Binder mutations against the bacterial tRNA threonylcarbamoyladenosine biosynthesis protein TsaE

Target sequence (TsaE): MFKVSLSGADATRQFGYDLGSKLVPSDLVCLSGPLGAGKTTFAQGLAKALGIADPISSPTFVLMNEYEGKIPLLHLDAYRMEDFEWDELRDAGFEEFLGRTDAVRLIEWPEMVERYLPAPRFWVRLEIQDEERLASYEGE

Starting minibinder sequence: GRRRVRILLAPPGKDPEEFEKNLKKFPESIEEFLEKYAEENGGAEFSFSVRVLVKNPKKKRYILSLTLNLPVDSSKARKEIFAIAEEVFGQ

Computed backbone of the complex, before any changes:
């Protein structure tokens, strides 16, 4: 496990960019953290490394966005999926998300569907402690 | 070049009548936006589809897929589509 102190939005975005620069098609990244921990800012940096020009966002009830870039990104937010049964997940396209080999896959709130996830290349956890942002991550 | 935009939505749980009303309104709002957008960009051609992937009225759970094929920059279109989705389904 590695730990990084993030001194603001620019640092969070740069951290996302640095990890994103290591990614190849089919890589899975799990992104954990409470609301306000900088998950969207991290995702923006990661997307920039993939050559994605579109702004990254996670509006209230959007489950997944597909973004085109040098490497495509599938961005899934599992926050609302805690009580989904497998057949609902499959019908909603979760099996397709898991099987995409041509894209980087980023999943927020991975805990909601963790038992269905393969081992990610990176699992990033963003935290808020005493007005500081901290990141810890596993993977290589 | 053409840009494919694919978005999956899980609108807030609603009774079936309200969901069906919103489902009728959403494609109309998308089409209205895209027609205006195309006119502003030289009459560019576009296509879109809205599909219901999960419809479970008992659990008030609905998932739908929006796919668009746009000949122009998708960044503005995506922002407007999110705004439309929030207006139609976020009430």
């Amino acid at each position: 496990m590695f730990k990084v102190s993030l001194s603001g939005a620019d640092a969070t975005r740069q951290f996302g960019y640095d990890l994103g620069s290591k990614l190849v098609p089919s890589d899975l990244v799990c992104l954990s953290g409470p609301l306000g921990a900088g998950k969207t800012t991290f995702a923006q940096g990661l997307a920039k490394a993939l050559g994605i020009a579109d702004p990254i966002s996670s509006p209230t009830f959007v489950l997944m966005n597909e973004y085109e870039g040098k490497i495509p990104l599938l961005h899934l937010d599992a926050y609302r999926m805690e009580d989904f049964e497998w057949d609902e997940l499959r019908d909603a396209g979760f099996e397709e998300f898991l099987g995409r080999t041509d894209a980087v896959r980023l999943i927020e709130w991975p805990e909601m569907v963790e038992r269905y996830l393969p081992a990610p290349r990176f699992w990033v956890r963003l935290e808020i402690q005493d007005e500081e942002r901290l990141a810890s991550y596993e993977g290589e | 070049g053409r840009r494919r935009v694919r978005i999956l939505l899980a609108p807030p749980g609603k009774d079936p009548e309200e969901f069906e009303k919103n489902l009728k309104k959403f494609p109309e709002s998308i089409e209205e936006f895209l027609e205006k957008y195309a006119e502003e960009n030289g009459g560019a051609e576009f296509s879109f589809s809205v599909r219901v992937l999960v419809k479970n009225p008992k659990k008030k759970r609905y998932i739908l897929s929006l796919t668009l094929n746009l000949p122009v920059d998708s960044s503005k279109a995506r922002k407007e589509i999110f705004a439309i989705a929030e207006e139609v389904f976020g009430q």

All structures and binding changes here are computed by a model that scores predicted interfaces; none is measured.

Mutant 1. L8I, in the binder's first strand, is predicted to strengthen binding. The original Leu8 makes backbone hydrogen bonds with target Leu63 and Met64, but packs only against Met64. Ile8 keeps this strand pairing and also packs against target Leu63 and Ala92. Isoleucine branches next to the backbone and suits strands, so it probably fits this nonpolar patch more fully. The mutant becomes the parent.

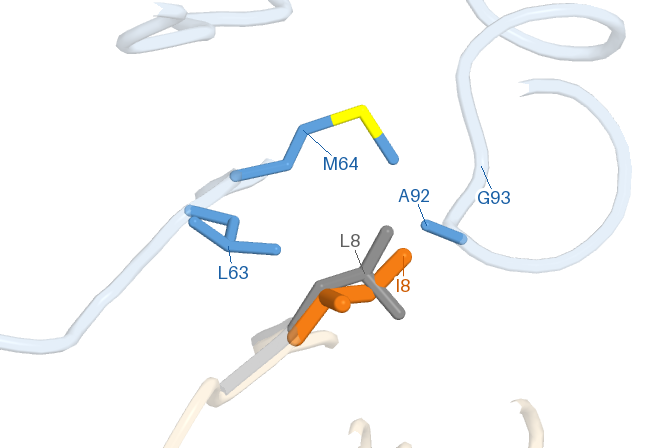
L8I beside target Leu63, Met64, Ala92 and Gly93, with the old side chain gray, the new one orange and target residues blue. In every panel, a dashed line is a polar contact in that particular model; only those that persist from model to model count as bonds in the text.

Mutant 2. N56I, R61K and E86Q together give a far poorer predicted binder. In the parent's third strand, Arg61 forms salt bridges with target Asp83 and Glu88 and lies against Phe84. Lys61 retains Asp83 and Phe84 but loses Glu88. In the second strand, Ile56 only packs against target Glu88, where Asn56 gave a hydrogen bond. In the second helix, Gln86 hardly reaches target Phe61, which Glu86 packed against. Depriving Glu88 of these polar partners is a plausible cause, though the mutations cannot be separated. The parent stays.

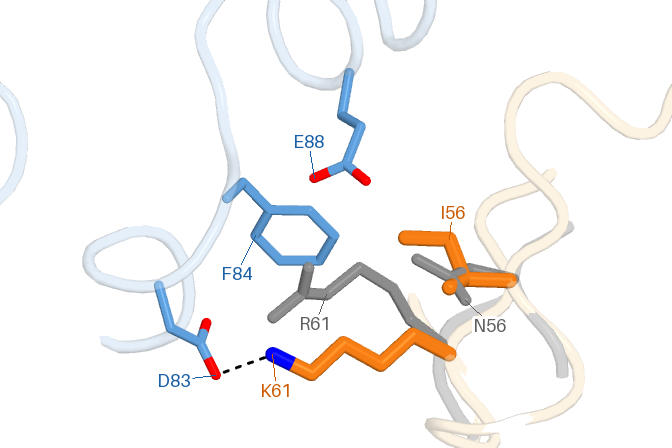
R61K and N56I with target Asp83, Phe84 and Glu88.

Mutant 3. The combination R3H, R61L and E86F is predicted to bind worse. His3, in the first strand, replaces a salt bridge to target Glu68 with a hydrogen bond and packing. Leu61 rests on target Arg80 and Phe84 but cannot pair with Asp83 or Glu88, and Phe86 only grazes target Phe61. Binder Arg4 gains a salt bridge to target Glu96, while Ile7 and Leu53 of the binder lose their packing. Nonpolar contact seems a poor substitute for the lost charge pairs, and the mutant is dropped.

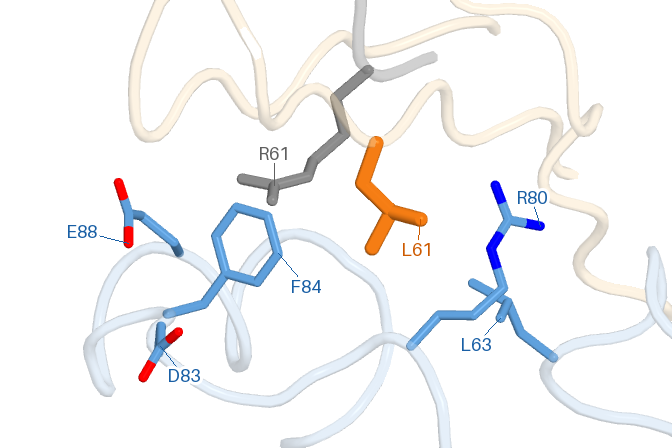
R61L among target Leu63, Arg80, Asp83, Phe84 and Glu88.

Mutant 4. R61Q alone is predicted to weaken binding. Gln61 still lies against target Phe84, but the salt bridges to Asp83 and Glu88 disappear. Binder Val54 also leaves target Asp91, while binder Glu86 gains a hydrogen bond to target Thr60. This single mutation shows that arginine matters here, most likely because its long, positive side chain spans the neighboring carboxylates. The parent keeps Arg61.

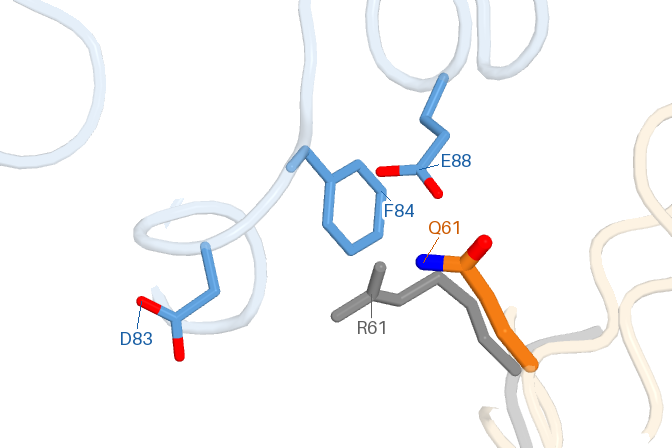
R61Q with target Asp83, Phe84 and Glu88.

Mutant 5. With L9V, P11L and I63K, the design is far inferior by the score. The model cannot place this binder reliably, so its new contacts are unknown. In the parent, Leu9 packs against target Val62, the loop residue Pro11 brushes target Phe61 and Arg80, and Ile63 of the third strand sits against target Leu63, Phe84 and Ala92. A charged lysine in that nonpolar patch is a reasonable suspect, but the other mutations may contribute. None is kept.

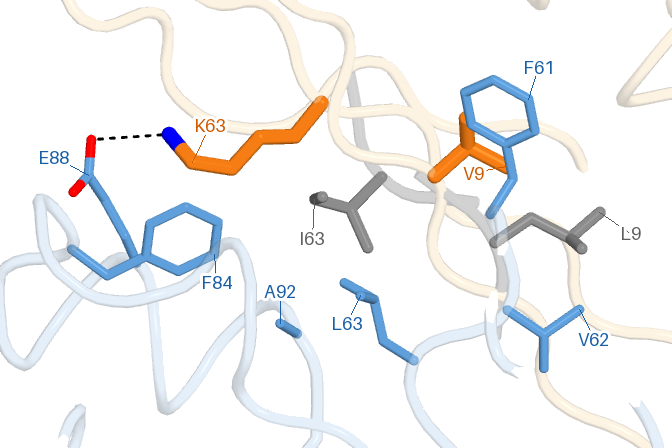
I63K and L9V with target Phe61, Val62, Leu63, Phe84, Glu88 and Ala92.

Mutant 6. I63L, R78A and E86Q are predicted to be very harmful in combination. The parent's Arg78 reaches from the second helix to form a salt bridge with target Asp54, hydrogen bond to Asn65 and the Glu66 backbone, and pack against Tyr67. Ala78 does none of this. Binder Leu63 retains only target Phe84 from the nonpolar patch, while Gln86 still packs against target Phe61. Binder Arg4 also loses its bonds to target Glu66 and Glu68. Removing the Arg78 network probably costs a great deal, although it is not tested alone. The parent is unchanged.

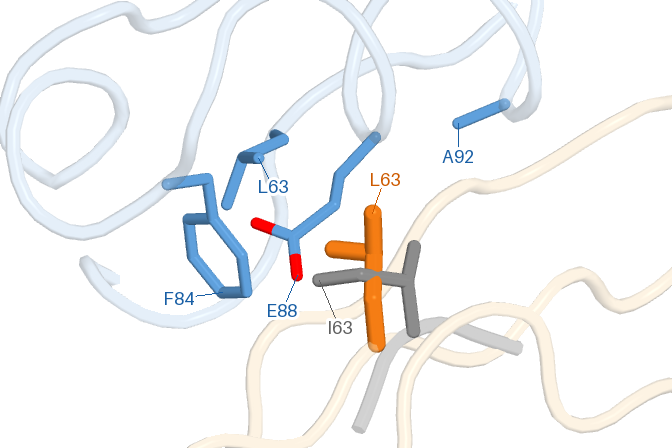
I63L facing target Leu63, Phe84, Glu88 and Ala92.

Mutant 7. The mutant carrying I8V, S75H and E86M is predicted to bind much worse. No trustworthy complex emerges, so contacts cannot explain the result. Valine shortens the side chain that packed against target Leu63, Met64 and Ala92. Histidine adds bulk where Ser75, in the second helix, lay against target Asp54, and methionine replaces Glu86 beside target Phe61. Any of these could be responsible, and all are discarded.

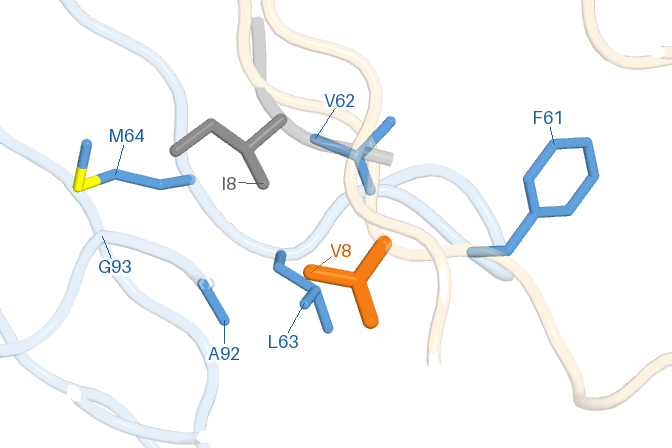
I8V laid onto the parent's pose, with target Phe61, Val62, Leu63, Met64, Ala92 and Gly93.

Mutant 8. K59R leaves predicted binding about the same. Lys59, in a binder loop, only skims target Asp83 and Glu88, whereas Arg59 forms a salt bridge with Asp83. Binder Arg61 already pairs with that aspartate, which may be why another positive partner adds little. Lys59 stays.

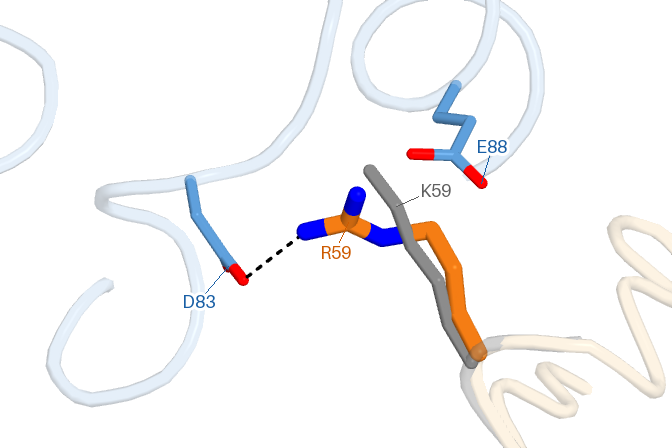
K59R near target Asp83 and Glu88.

Mutant 9. R6K, V54M and I63W make a poorer predicted binder. Lys6, in the first strand, preserves the backbone pairing with target Glu66 and the salt bridge to Glu96. Met54, in the second strand, keeps target Asp91 but loses Glu88. Trp63 covers target Leu63, Phe84 and Ala92, reaches Asp91 and hydrogen bonds to the Glu88 backbone. Nearby, however, binder Leu53 loses target Ala92 and binder Asn56 loses its bond to target Glu88. The bulkier side chains may push the second strand away from the target helix. The parent is retained.

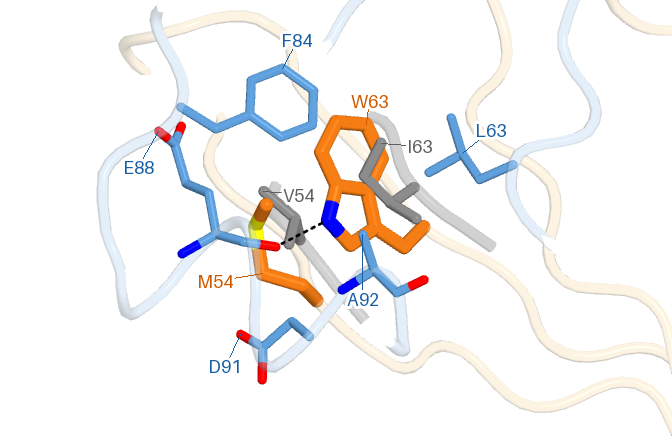
I63W and V54M with target Leu63, Phe84, Glu88, Asp91 and Ala92.

Mutant 10. A10L, in the loop after the first strand, is predicted to be harmless but no improvement. Like Ala10, Leu10 uses its backbone to hydrogen bond with target Phe61 and Arg80, and packs against target Leu63. The larger side chain adds packing against Arg80, while binder Ala85 loses contact with target Phe61. The gain and loss may cancel, and the mutation is not adopted.

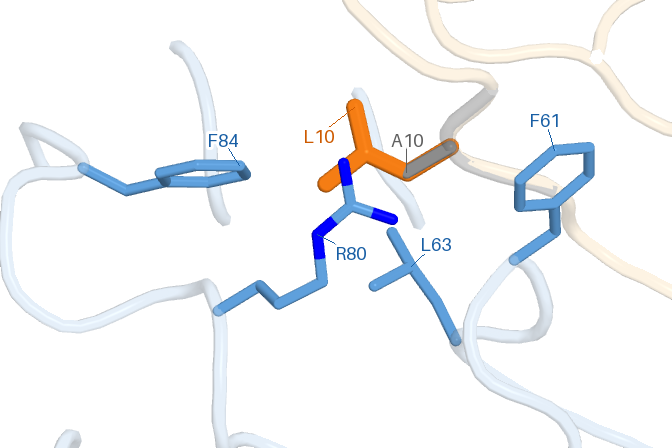
A10L beside target Phe61, Leu63, Arg80 and Phe84.

Mutant 11. Combining P12S, I63Q and F89L is predicted to weaken binding greatly. The parent's Pro12, in a loop, and Phe89, in the second helix, both pack against target Phe61. Neither replacement holds that contact, though binder Gln91 moves against the ring. Polar Gln63 keeps target Ala92 but loses Leu63 and Phe84, and binder Leu53 and Val54 come off the target helix. Thinner nonpolar packing at both sites probably explains the decline. The mutant is set aside.

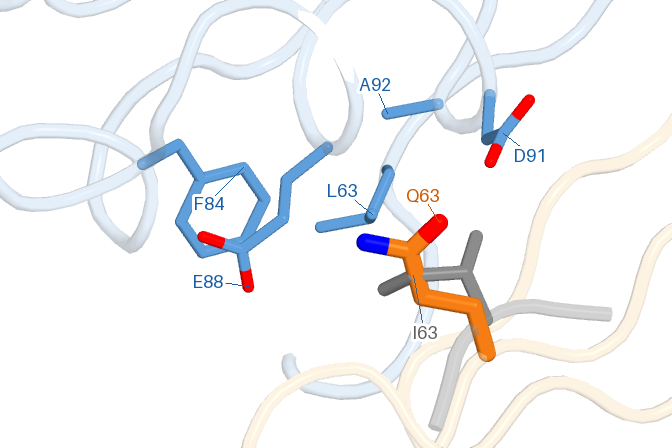
I63Q with target Leu63, Phe84, Glu88, Asp91 and Ala92.

Mutant 12. F82M, in the second helix, makes no real difference to predicted binding. Met82 packs against target Pro59 and Val62 just as Phe82 does. Elsewhere, binder Ile7 gains contact with target Asn65 and binder Phe89 loses target Phe61. A flexible nonpolar chain apparently serves here as well as a ring. Phe82 remains in the parent.

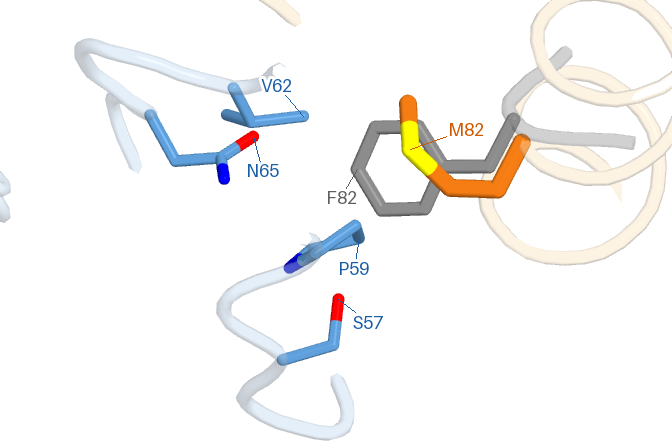
F82M among target Ser57, Pro59, Val62 and Asn65.

Mutant 13. R3Y, A10V and L53R yield a much poorer predicted binder. Tyr3 hydrogen bonds to target Asn65 in place of the salt bridge to Glu68. Val10 loses all of alanine's contacts, including the backbone bonds to target Phe61 and Arg80. Arg53 trades packing on target Ala92 for a salt bridge to Asp91. The binder shifts and its first strand changes register: Arg4 takes over the backbone pairing with target Glu66, and Arg6 moves to target Leu63. This slip probably underlies the result, but which mutation triggers it is unclear. The parent stands.

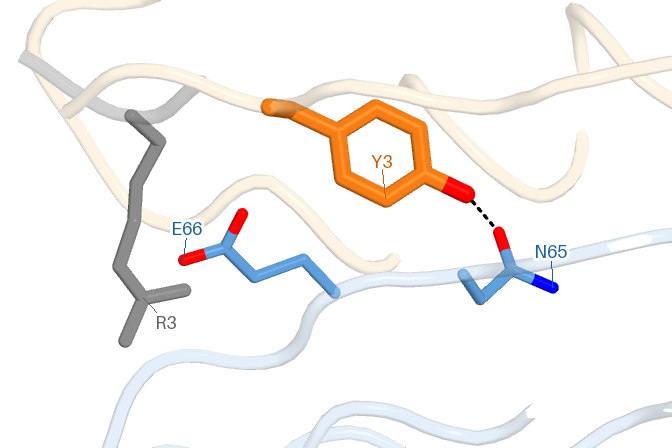
R3Y with target Asn65 and Glu66, the parent laid onto the mutant's pose.

Mutant 14. S65E, F82Y and G90V together are superior by the score. Tyr82 keeps the packing against target Pro59 and Val62 and adds a hydrogen bond to Asn65, as its hydroxyl allows. Val90, late in the second helix, packs against target Phe61, where glycine made no lasting contact. Binder position 65, in the third strand, stays off the target. Binder Arg6 gains a salt bridge to target Glu66 but nears the like-charged Arg100, and binder Leu9, Pro12 and Phe89 lose some packing. Tyr82 and Val90 both plausibly help, though neither is isolated. All three mutations pass into the new parent.

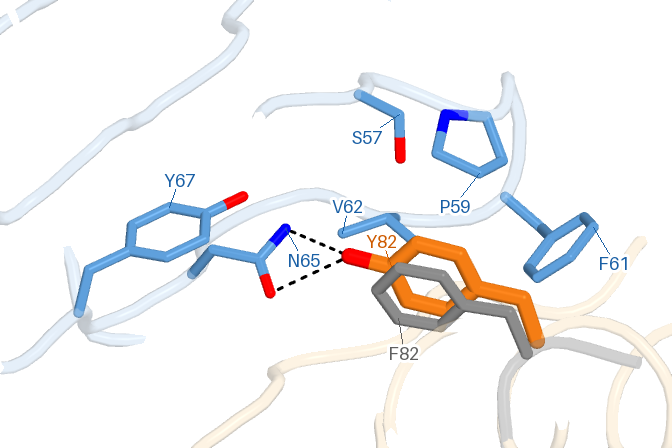
F82Y with target Ser57, Pro59, Phe61, Val62, Asn65 and Tyr67.

Mutant 15. R3L, R61E and E86M are predicted to weaken binding sharply. The model finds no dependable placement for this mutant. In the parent, Arg3 is only loosely near target Ala53, Asp54 and Glu68, Glu86 packs against target Phe61, and Arg61 bridges target Asp83 and Glu88. Glutamate at binder position 61 would be expected to repel those acids, consistent with the decline seen for R61Q. The mutations are rejected.

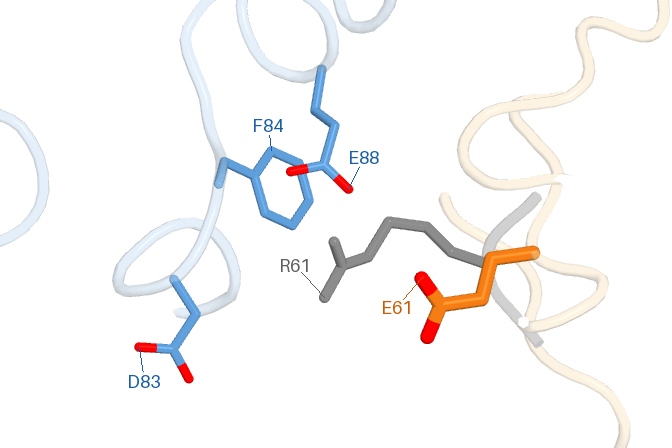
R61E facing target Asp83, Phe84 and Glu88.

Mutant 16. K59R, now on the current parent, has essentially no effect on predicted binding. Both lysine and arginine make only glancing contact with target Asp83, Glu85 and Glu88. This loop position appears peripheral, and the parent keeps its lysine.

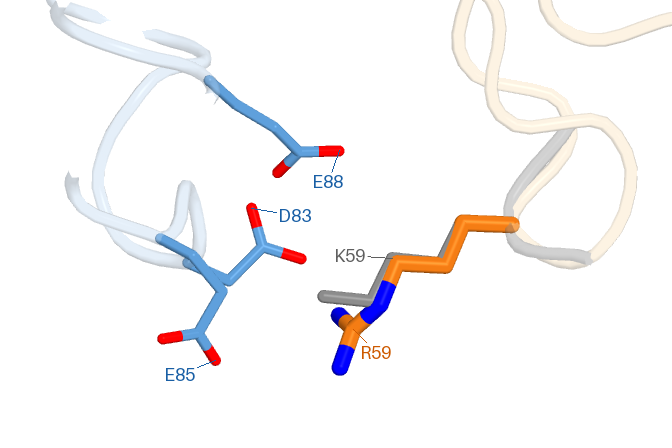
K59R near target Asp83, Glu85 and Glu88.

Mutant 17. The set A10L, K36E and I63V is predicted to be helpful. Leu10 preserves alanine's backbone bonds and extends its packing from target Leu63 to Arg80 and Phe84. The smaller Val63 keeps target Ala92 but gives up Leu63 and Phe84. Position 36, in the binder's first helix, has no lasting target contact either way. Binder Pro11 gains a backbone hydrogen bond to target Arg80, and binder Leu9 moves from target Phe61 to Val62. Since A10L alone was neutral on an earlier parent, valine may be making room for leucine to reach Phe84, though a contribution from K36E cannot be excluded. This mutant becomes the parent.

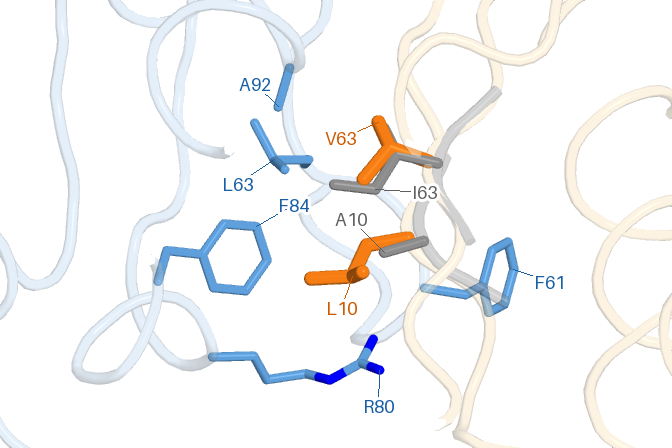
A10L and I63V with target Phe61, Leu63, Arg80, Phe84 and Ala92.

Mutant 18. K59R, S75A and K79R are predicted to bind about as well as the parent. Arg59 forms a salt bridge with target Asp83. In the second helix, Ala75 packs against target Asp54, which serine only brushed, and Arg79 just reaches target Pro55. Binder Arg3 regains its salt bridge to target Glu68. These contacts may be too exposed to matter, and the mutations are not carried forward.

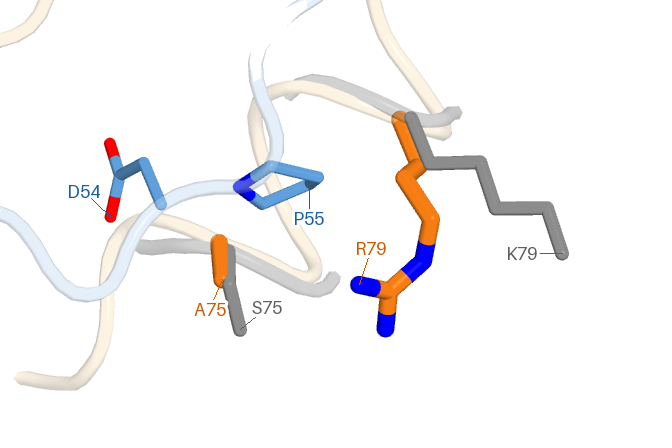
S75A and K79R beside target Asp54 and Pro55.

The best design overall is mutant 17, which carries L8I, A10L, K36E, I63V, S65E, F82Y and G90V. It is predicted to bind far better than the starting design, and its modelled interface is confident.

Final sequence: GRRRVRIILLPPGKDPEEFEKNLKKFPESIEEFLEEYAEENGGAEFSFSVRVLVKNPKKKRYVLELTLNLPVDSSKARKEIYAIAEEVFVQ

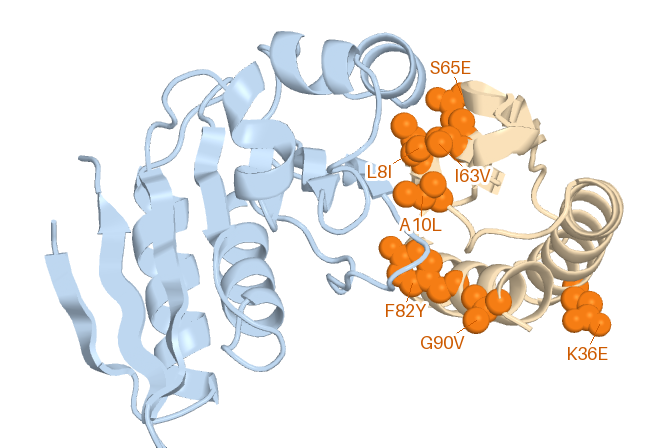
The final complex, with the target pale blue, the binder pale orange and side chains that differ from the start as orange spheres.

The predictions favor a binder whose first strand pairs in register with the TsaE strand: binder position 6 with target Glu66, position 8 with Leu63 and Met64, and the following loop position 10 with Phe61. Isoleucine is preferred to leucine at position 8. The nonpolar patch of target Leu63, Phe84 and Ala92 appears to want closely fitted aliphatic side chains, best supplied here by binder Leu10 and Val63 together, with Leu53 and Val54 against the target helix. Mutants with lysine, glutamine, leucine or tryptophan at binder position 63 all score worse, though always alongside other mutations.

Around that patch, the predictions favor positive and polar partners for the target's acids. Arginine at binder position 61, spanning target Asp83 and Glu88, has the most direct support, and Asn56 adds a hydrogen bond to Glu88. Binder Arg78 ties together target Asp54, Asn65, Glu66 and Tyr67, while Arg4 and Arg6 serve target Glu66 and, for Arg6, Glu96. The second helix needs a sizeable, mostly nonpolar side chain at position 82 against target Pro59 and Val62, where tyrosine also bonds to Asn65. Its positions 85, 86 and 90 cover target Phe61.

The changes to avoid, by these predictions, are replacing binder Arg61 or Arg78, crowding or polarizing the nonpolar patch, uncovering target Phe61 and disturbing the strand register. Extra contacts at the rim, such as those from binder positions 59, 75 and 79, bring no predicted gain.